Client: The target is an outer membrane beta-barrel protein from Vibrio gigantis.

Target sequence: MLLPSRLLLLSPLATLCFNANAAKPAHDVYSELGGSSISNGNTTTQAIHSKFGFYYYVTPFIALDVNWNQANSYTDGPKTKDFGSKYQGLGAAVKVQQPIMKNFSLYAKGGASYITFTESQWDNNIGSHVDTKESGLYPNASIGADMRTPWKNFSVNVNYNYQMLQDDYNASTFSIGFNYHFK

Starting binder: DKLEELLDFLTEHYEFGVIMLILAYNDADDDDEEEKKFIIMMLKFLKKQYKIIFEEIKEEEEEQ

A model of the two together, with the target as the first chain:
């Protein structure tokens, strides 16, 4: 069903991670999966959140982050009239990390994502959900903790992310992630 | 269809996880057998989880 073309969309990012630096700055690939609450104060939607990206460390404490991030609500189905919301976007951020112990670091990130936000509302006249989409650049911030695993080039993280969205929406996301540290 | 959307969402994340592990395997030192064994174990785990999730969601859709 899913075609090799999805893997091709990820290939440029993977190529950058593998070949980005003959000059030896540290770089990582990462993925995160979590739960998100998308809200504008009147309507709240629960969603699954996914992010994958690349860190380029300019110093041991500061990295540039480029990522693809997305969320999709799971409470709106074809047999429910519940409000649905989702977003996807290409993000960039700066990560600042502070080692606390040998295998444990805290970090914060601040940046922005170019987000396509979709609202799905049930319309009784049509008998189905009706989607509206809007795209724009919106800021975000995260805090998290990173812990090394017994496998020396892998670490795990937990984080909280706040993403501003269109129409006074925001997403609060708690995620667990995996990092691979290239030599 | 929302179910299909969520399946595509999970599949995309799975595919990235597999790519990440393949890159890690190719980056690992040839003599670091512990890391390579871990990577293979994780690839097998992801393959099993994908089959379970996909089959369960497909069965639920067919019942509806």
């Amino acid at each position: 069903m899913l075609l090799p073309s999805r893997l091709l969309l990820l290939s440029p990012l993977a190529t950058l991670c593998f070949n980005a630096n003959a000059a030896k700055p540290a770089h990582d690939v990462y993925s995160e999966l979590g739960g998100s609450s998308i809200s504008n104060g009147n309507t709240t939607t629960q969603a699954i959140h996914s992010k994958f990206g690349f860190y380029y460390y300019v110093t041991p404490f500061i990295a540039l982050d480029v990522n693809w991030n997305q969320a999709n609500s799971y409470t709106d189905g074809p047999k429910t009239k519940d409000f649905g919301s989702k977003y996807q976007g290409l993000g960039a951020a700066v990560k600042v990390q502070q080692p606390i112990m040998k295998n444990f670091s805290l970090y914060a990130k601040g940046g922005a994502s170019y987000i396509t936000f979709t609202e799905s509302q049930w319309d009784n006249n049509i008998g189905s959900h009706v989607d509206t989409k809007e795209s724009g650049l919106y800021p975000n911030a995260s805090i998290g903790a990173d812990m090394r695993t017994p496998w020396k080039n892998f670490s795990v993280n937990v984080n909280y992310n706040y993403q501003m969205l269109q129409d006074d929406y925001n997403a609060s996301t708690f995620s667990i992630g995996f990092n691979y540290h290239f030599k | 269809d929302k179910l299909e959307e969520l399946l595509d969402f999970l599949t995309e994340h799975y595919e990235f996880g597999v790519i990440m592990l393949i890159l890690a395997y190719n980056d690992a030192d040839d003599d670091d057998e512990e890391e390579k064994k871990f990577i293979i174990m994780m690839l097998k785990f992801l393959k099993k989880q994908y089959k379970i999730i996909f089959e369960e969601i497909k069965e639920e859709e067919e019942e509806q």

Consultant: The structures and binding effects are all computed rather than measured, and may be mistaken.

Client: Can you tell me whether the binder substitutions L6T/E15D damage the interface?

Consultant: Yes, binding likely suffers. In the binder's first helix, L6 rests against target N72 and Y74, whereas the smaller threonine only grazes target I48 and Y74. Position 15 has no stable contact either way, so lost packing is a plausible cause, though the substitutions aren't separated.

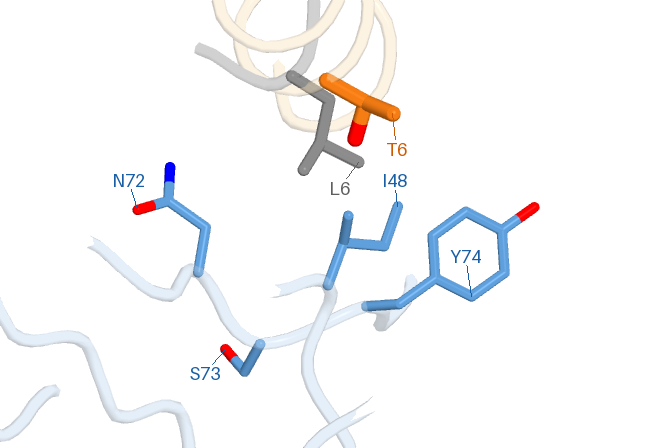
L6T is shown with the old side chain gray, the new one orange, and target I48, N72 and Y74 blue. Dashes in these pictures mark polar contacts in a single prediction; the text goes by what most predictions agree on, which may be fewer bonds.

Client: Does K2V/F38Y improve recognition of the target?

Consultant: No, predicted recognition worsens sharply. Binder K2 hydrogen-bonds to target N72 and S73 and forms a salt bridge with D76, while F38, in the binder's second helix, meets target W151 and F154. Valine cannot make those polar side-chain contacts, but the candidate has no reliable placement, leaving the cause uncertain.

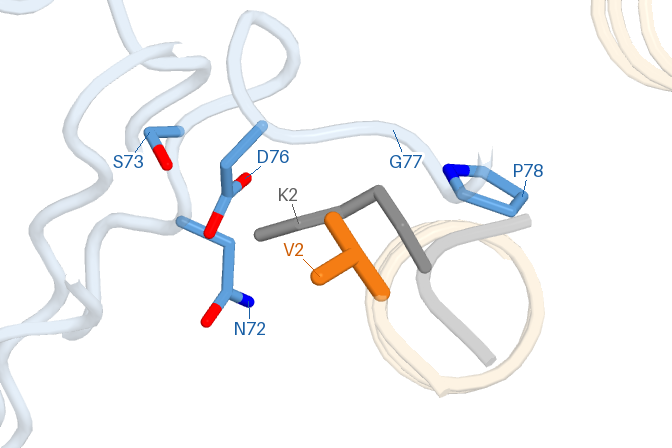
K2V is shown near target N72, S73 and D76.

Client: If we swap in L6I/I39R, does the binder hold on any differently?

Consultant: Yes, it is predicted to lose much of its hold. Binder I39 lies against target F154, where a charged arginine may be unwelcome, and isoleucine reshapes the side chain facing target Y74. Without a trustworthy model of this complex, neither can be singled out.

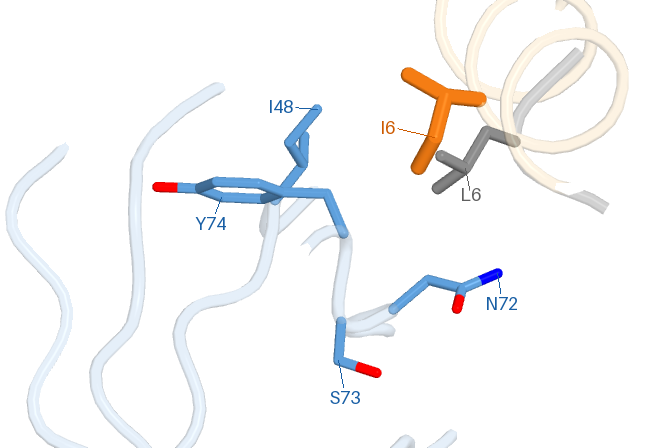
L6I is shown beside target I48, N72 and Y74.

Client: Would K2N/I39Y damage the interface?

Consultant: Yes, binding likely suffers badly. Asparagine lacks the charge to pair with target D76, and tyrosine adds bulk and a hydroxyl where I39 meets target F154. Either could matter, but the binder's position is too uncertain to reveal new contacts.

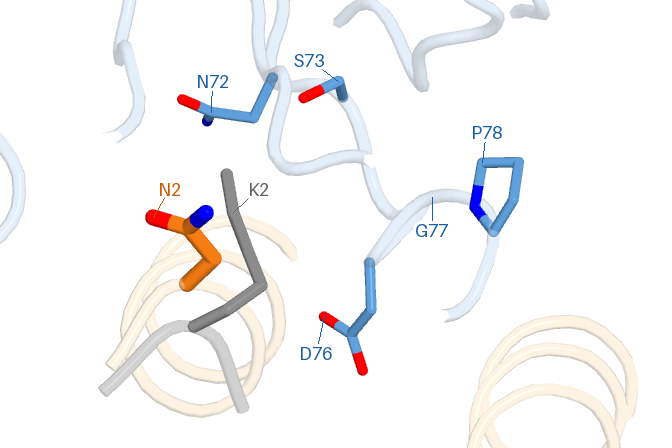
K2N is shown near target N72, S73 and D76.

Client: Does D27N/F38L confer better recognition?

Consultant: No, modelled recognition worsens, so the starting design remains the baseline. Binder N27 still reaches target Y180 and F182 but loses the backbone hydrogen bonds with K183. L38 keeps both aromatic partners, target W151 and F154. The missing bonds or leucine's smaller surface could be responsible.

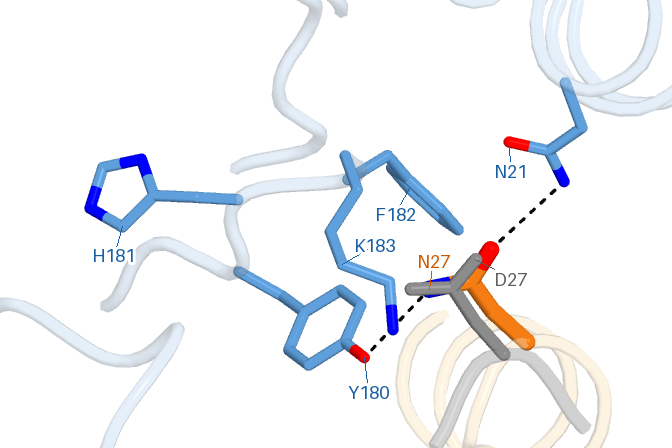
D27N is shown with target Y180, F182 and K183.

Client: With E15T, does the binder hold on any differently?

Consultant: Yes, it is predicted to hold on better, and this becomes the baseline. Neither side chain touches the target consistently. Binder D29 gains packing against target K183 while E12, H13 and F16 lose some of theirs, so the contacts don't readily explain the gain.

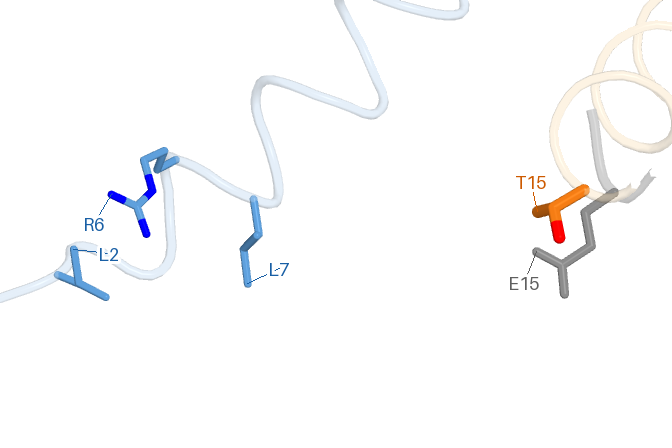
E15T is shown with target L2, R6 and L7.

Client: Can you tell me whether F9Q/H13M harms the interface?

Consultant: It likely benefits binding, and both substitutions join the baseline. Binder F9 lies across a largely polar patch of target strands. Glutamine keeps some packing and adds hydrogen bonds to target S50, N72 and the I48 backbone, which may suit that surface better. M13 retains packing against target L33 and S50, without histidine's bond to S50. The credit belongs to the pair.

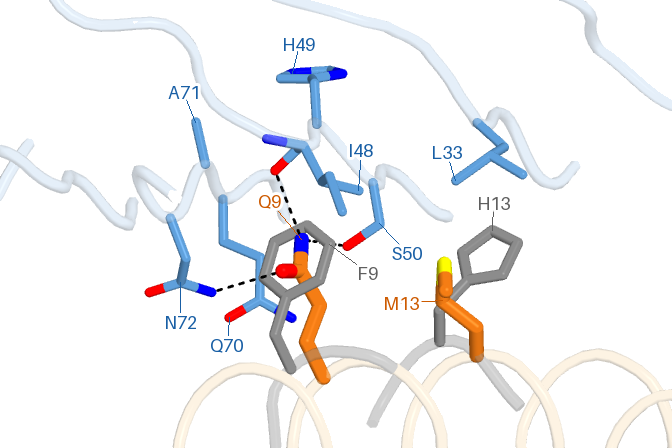
F9Q/H13M is shown against target L33, I48, S50 and N72.

Client: Does L23A improve recognition?

Consultant: No, predicted recognition is about the same, and the baseline keeps L23. Alanine still touches target F182, suggesting that leucine's extra bulk adds little there.

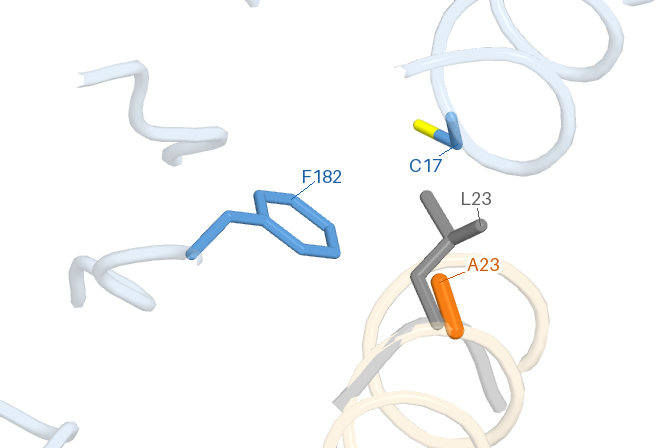
L23A is shown near target C17 and F182, with the old binder laid onto the new pose.

Client: If we swap in D27M, does the hold change?

Consultant: Yes, the predicted hold is far weaker. Methionine touches target F182 but gives up packing against Y180 and the hydrogen bonds to Y180 and the K183 backbone. Binder D29 also loses its salt bridge to K183. Since this substitution comes alone, it suggests that aspartate anchors a polar network that a hydrophobic side chain cannot sustain.

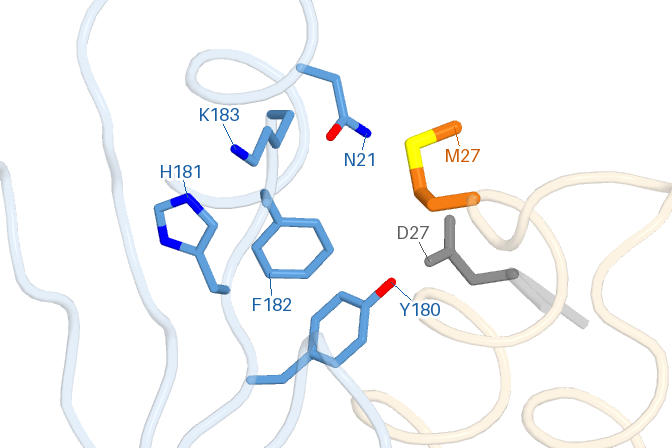
D27M is shown with target Y180, F182 and K183.

Client: Would E5D/M13H damage the interface?

Consultant: No, binding likely holds about level, and the baseline stays. Binder D5 preserves the salt bridge to target K86, and histidine meets target L33 and S50 as methionine does. This hints that Q9 matters more than M13 in their joint gain, although E5D clouds the comparison.

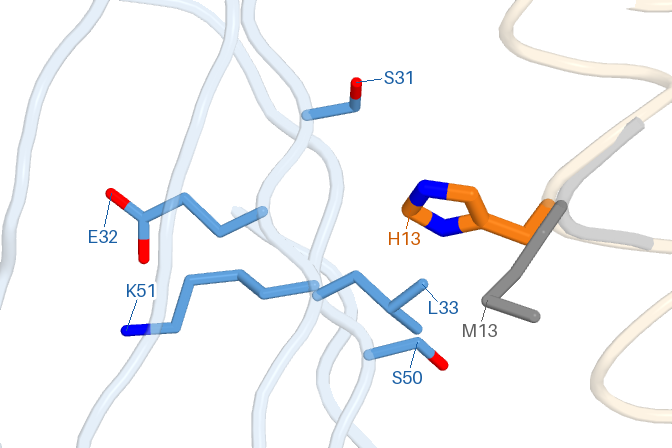
M13H is shown beside target S31, L33 and S50.

Client: Does L21F confer improved recognition?

Consultant: No, computed recognition is essentially unaffected, so L21 stays. The ring keeps leucine's contact with target F154 and also reaches F178, but an extra contact need not bring a better result.

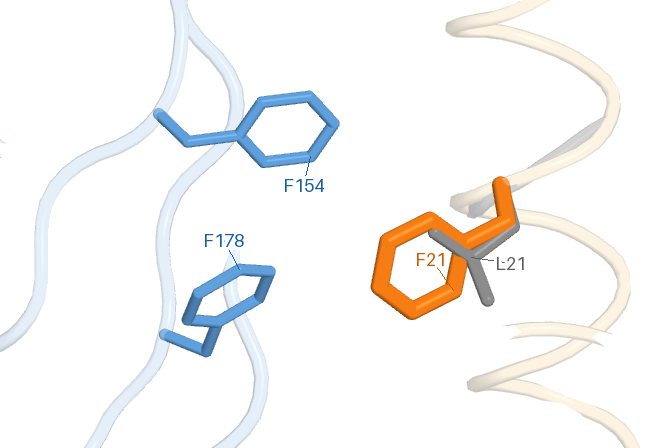
L21F is shown with target F154 and F178.

Client: Does the K2Q/L6V candidate hold on any differently?

Consultant: Yes, it is expected to lose some hold. Binder Q2 keeps a hydrogen bond to target S73 but loses the bond to its backbone and the D76 salt bridge. The shorter V6 contacts target I48 instead of Y74. Either change could account for the decline.

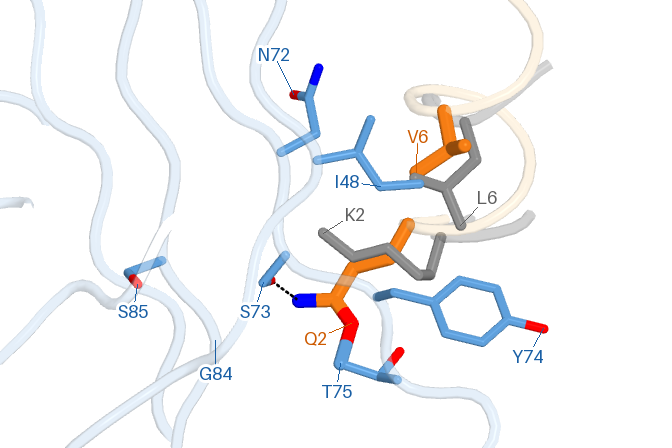
K2Q/L6V is shown near target I48, S73 and Y74.

Client: Can you tell me whether L6W/F38M damages the interface?

Consultant: Yes, binding likely suffers. Binder W6 stays against target Y74 and adds a hydrogen bond to the S73 backbone, but M38 keeps only target W151, losing F154. Binder Q9 also loses packing with target I48, and binder E35 its bond to N153. These losses may outweigh the additions.

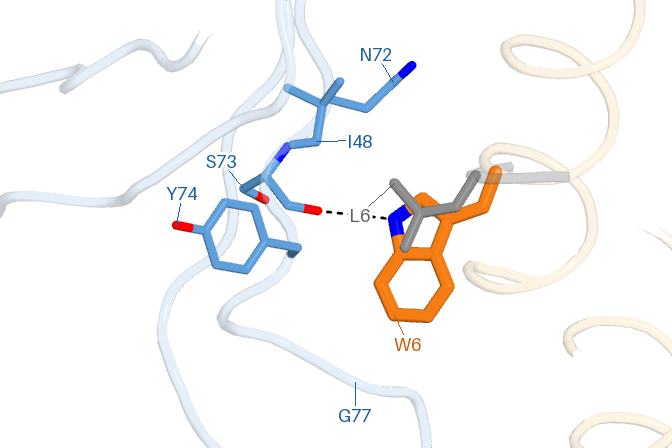
L6W is shown beside target I48, S73 and Y74.

Client: Does K2Q/E12Q improve recognition?

Consultant: Yes, predicted recognition improves, and both enter the baseline. Binder Q2 gives up the salt bridge to target D76, but hydrogen-bonds to S73 and the backbones of S73 and T75 while nestling against Y74. Q12 keeps glutamate's contacts with target F52 and Q70. Because K2Q also appears in a poorer candidate, the difference may lie in retaining L6, removing the charge at position 12, or both.

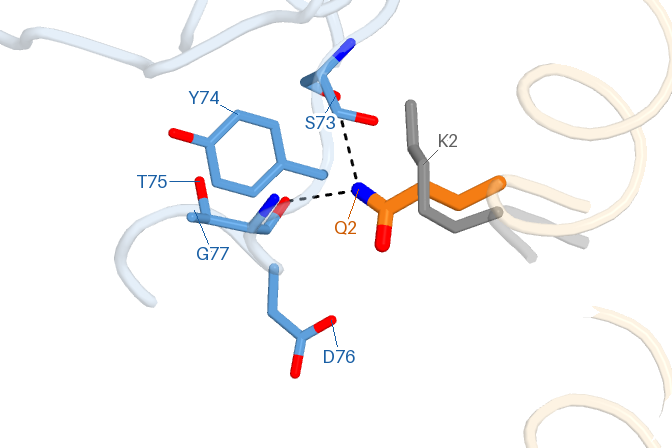
K2Q is shown with target S73, Y74, T75 and D76.

Client: If we swap in M13Y/F38H, does the hold change?

Consultant: Yes, the modelled hold drops steeply, so the baseline stands. Binder M13 now sits against target S50 and F52. Tyrosine leaves S50, spreads over S31, E32 and L33, and hydrogen-bonds to S31. The more polar H38 keeps target W151 but loses F154, as M38 does. That loss may contribute, though tyrosine's bulk could too.

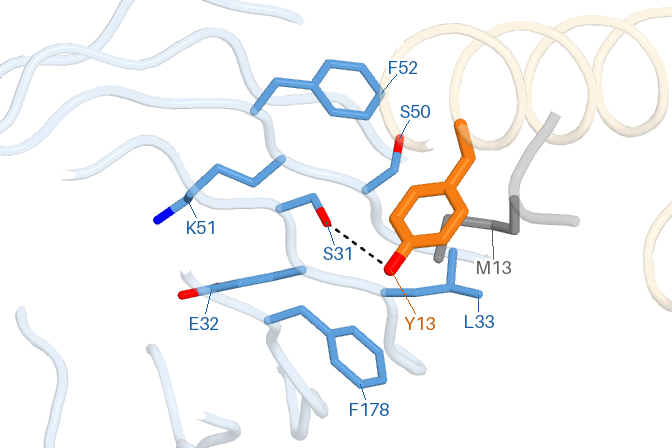
M13Y is shown among target S31, E32, L33, S50 and F52.

Client: Which design comes out best overall?

Consultant: The one carrying K2Q/F9Q/E12Q/H13M/E15T. It is predicted to bind far better than the start, with a confidently modelled interface.

Final binder: DQLEELLDQLTQMYTFGVIMLILAYNDADDDDEEEKKFIIMMLKFLKKQYKIIFEEIKEEEEEQ

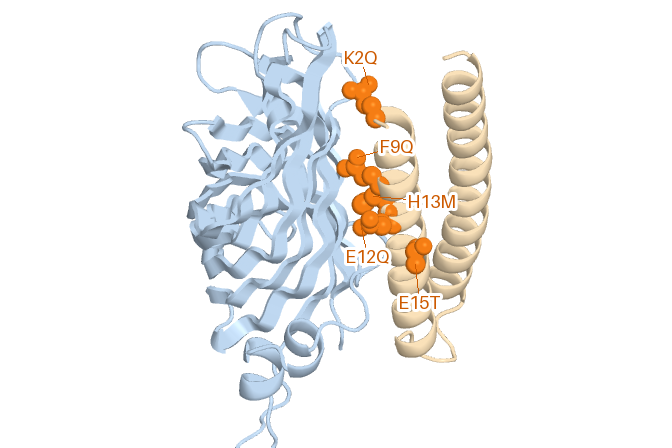
The final complex is shown with the target pale blue, the binder pale orange, and side chains that differ from the start as orange spheres.

Client: What does this target want from a binder?

Consultant: The predictions favor neutral hydrogen-bonding side chains early in the first helix: Q2 at target S73 and T75, Q9 at S50 and N72, and Q12 at Q70, though each arrives in a paired substitution. Hydrophobic packing accompanies them, with binder L6 against target I48 and Y74, M13 and F16 against F52, and M20 against V29 and Y30. Threonine is preferred to glutamate at binder position 15, for unclear reasons.

Further along, they favor aspartate at binder position 27, bonded to target Y180 and K183. The binder's acidic loop residues D29 and D32 pair with target lysines, while L21, F38 and I39 cover target F154. Trimming L23 or enlarging L21 changes little.

The clearest thing to avoid is trading D27's hydrogen bonds for a hydrophobic side chain. Every candidate that replaces binder L6, F38 or I39 also fares worse, always alongside another substitution, so the predictions favor keeping all three without establishing each one's share.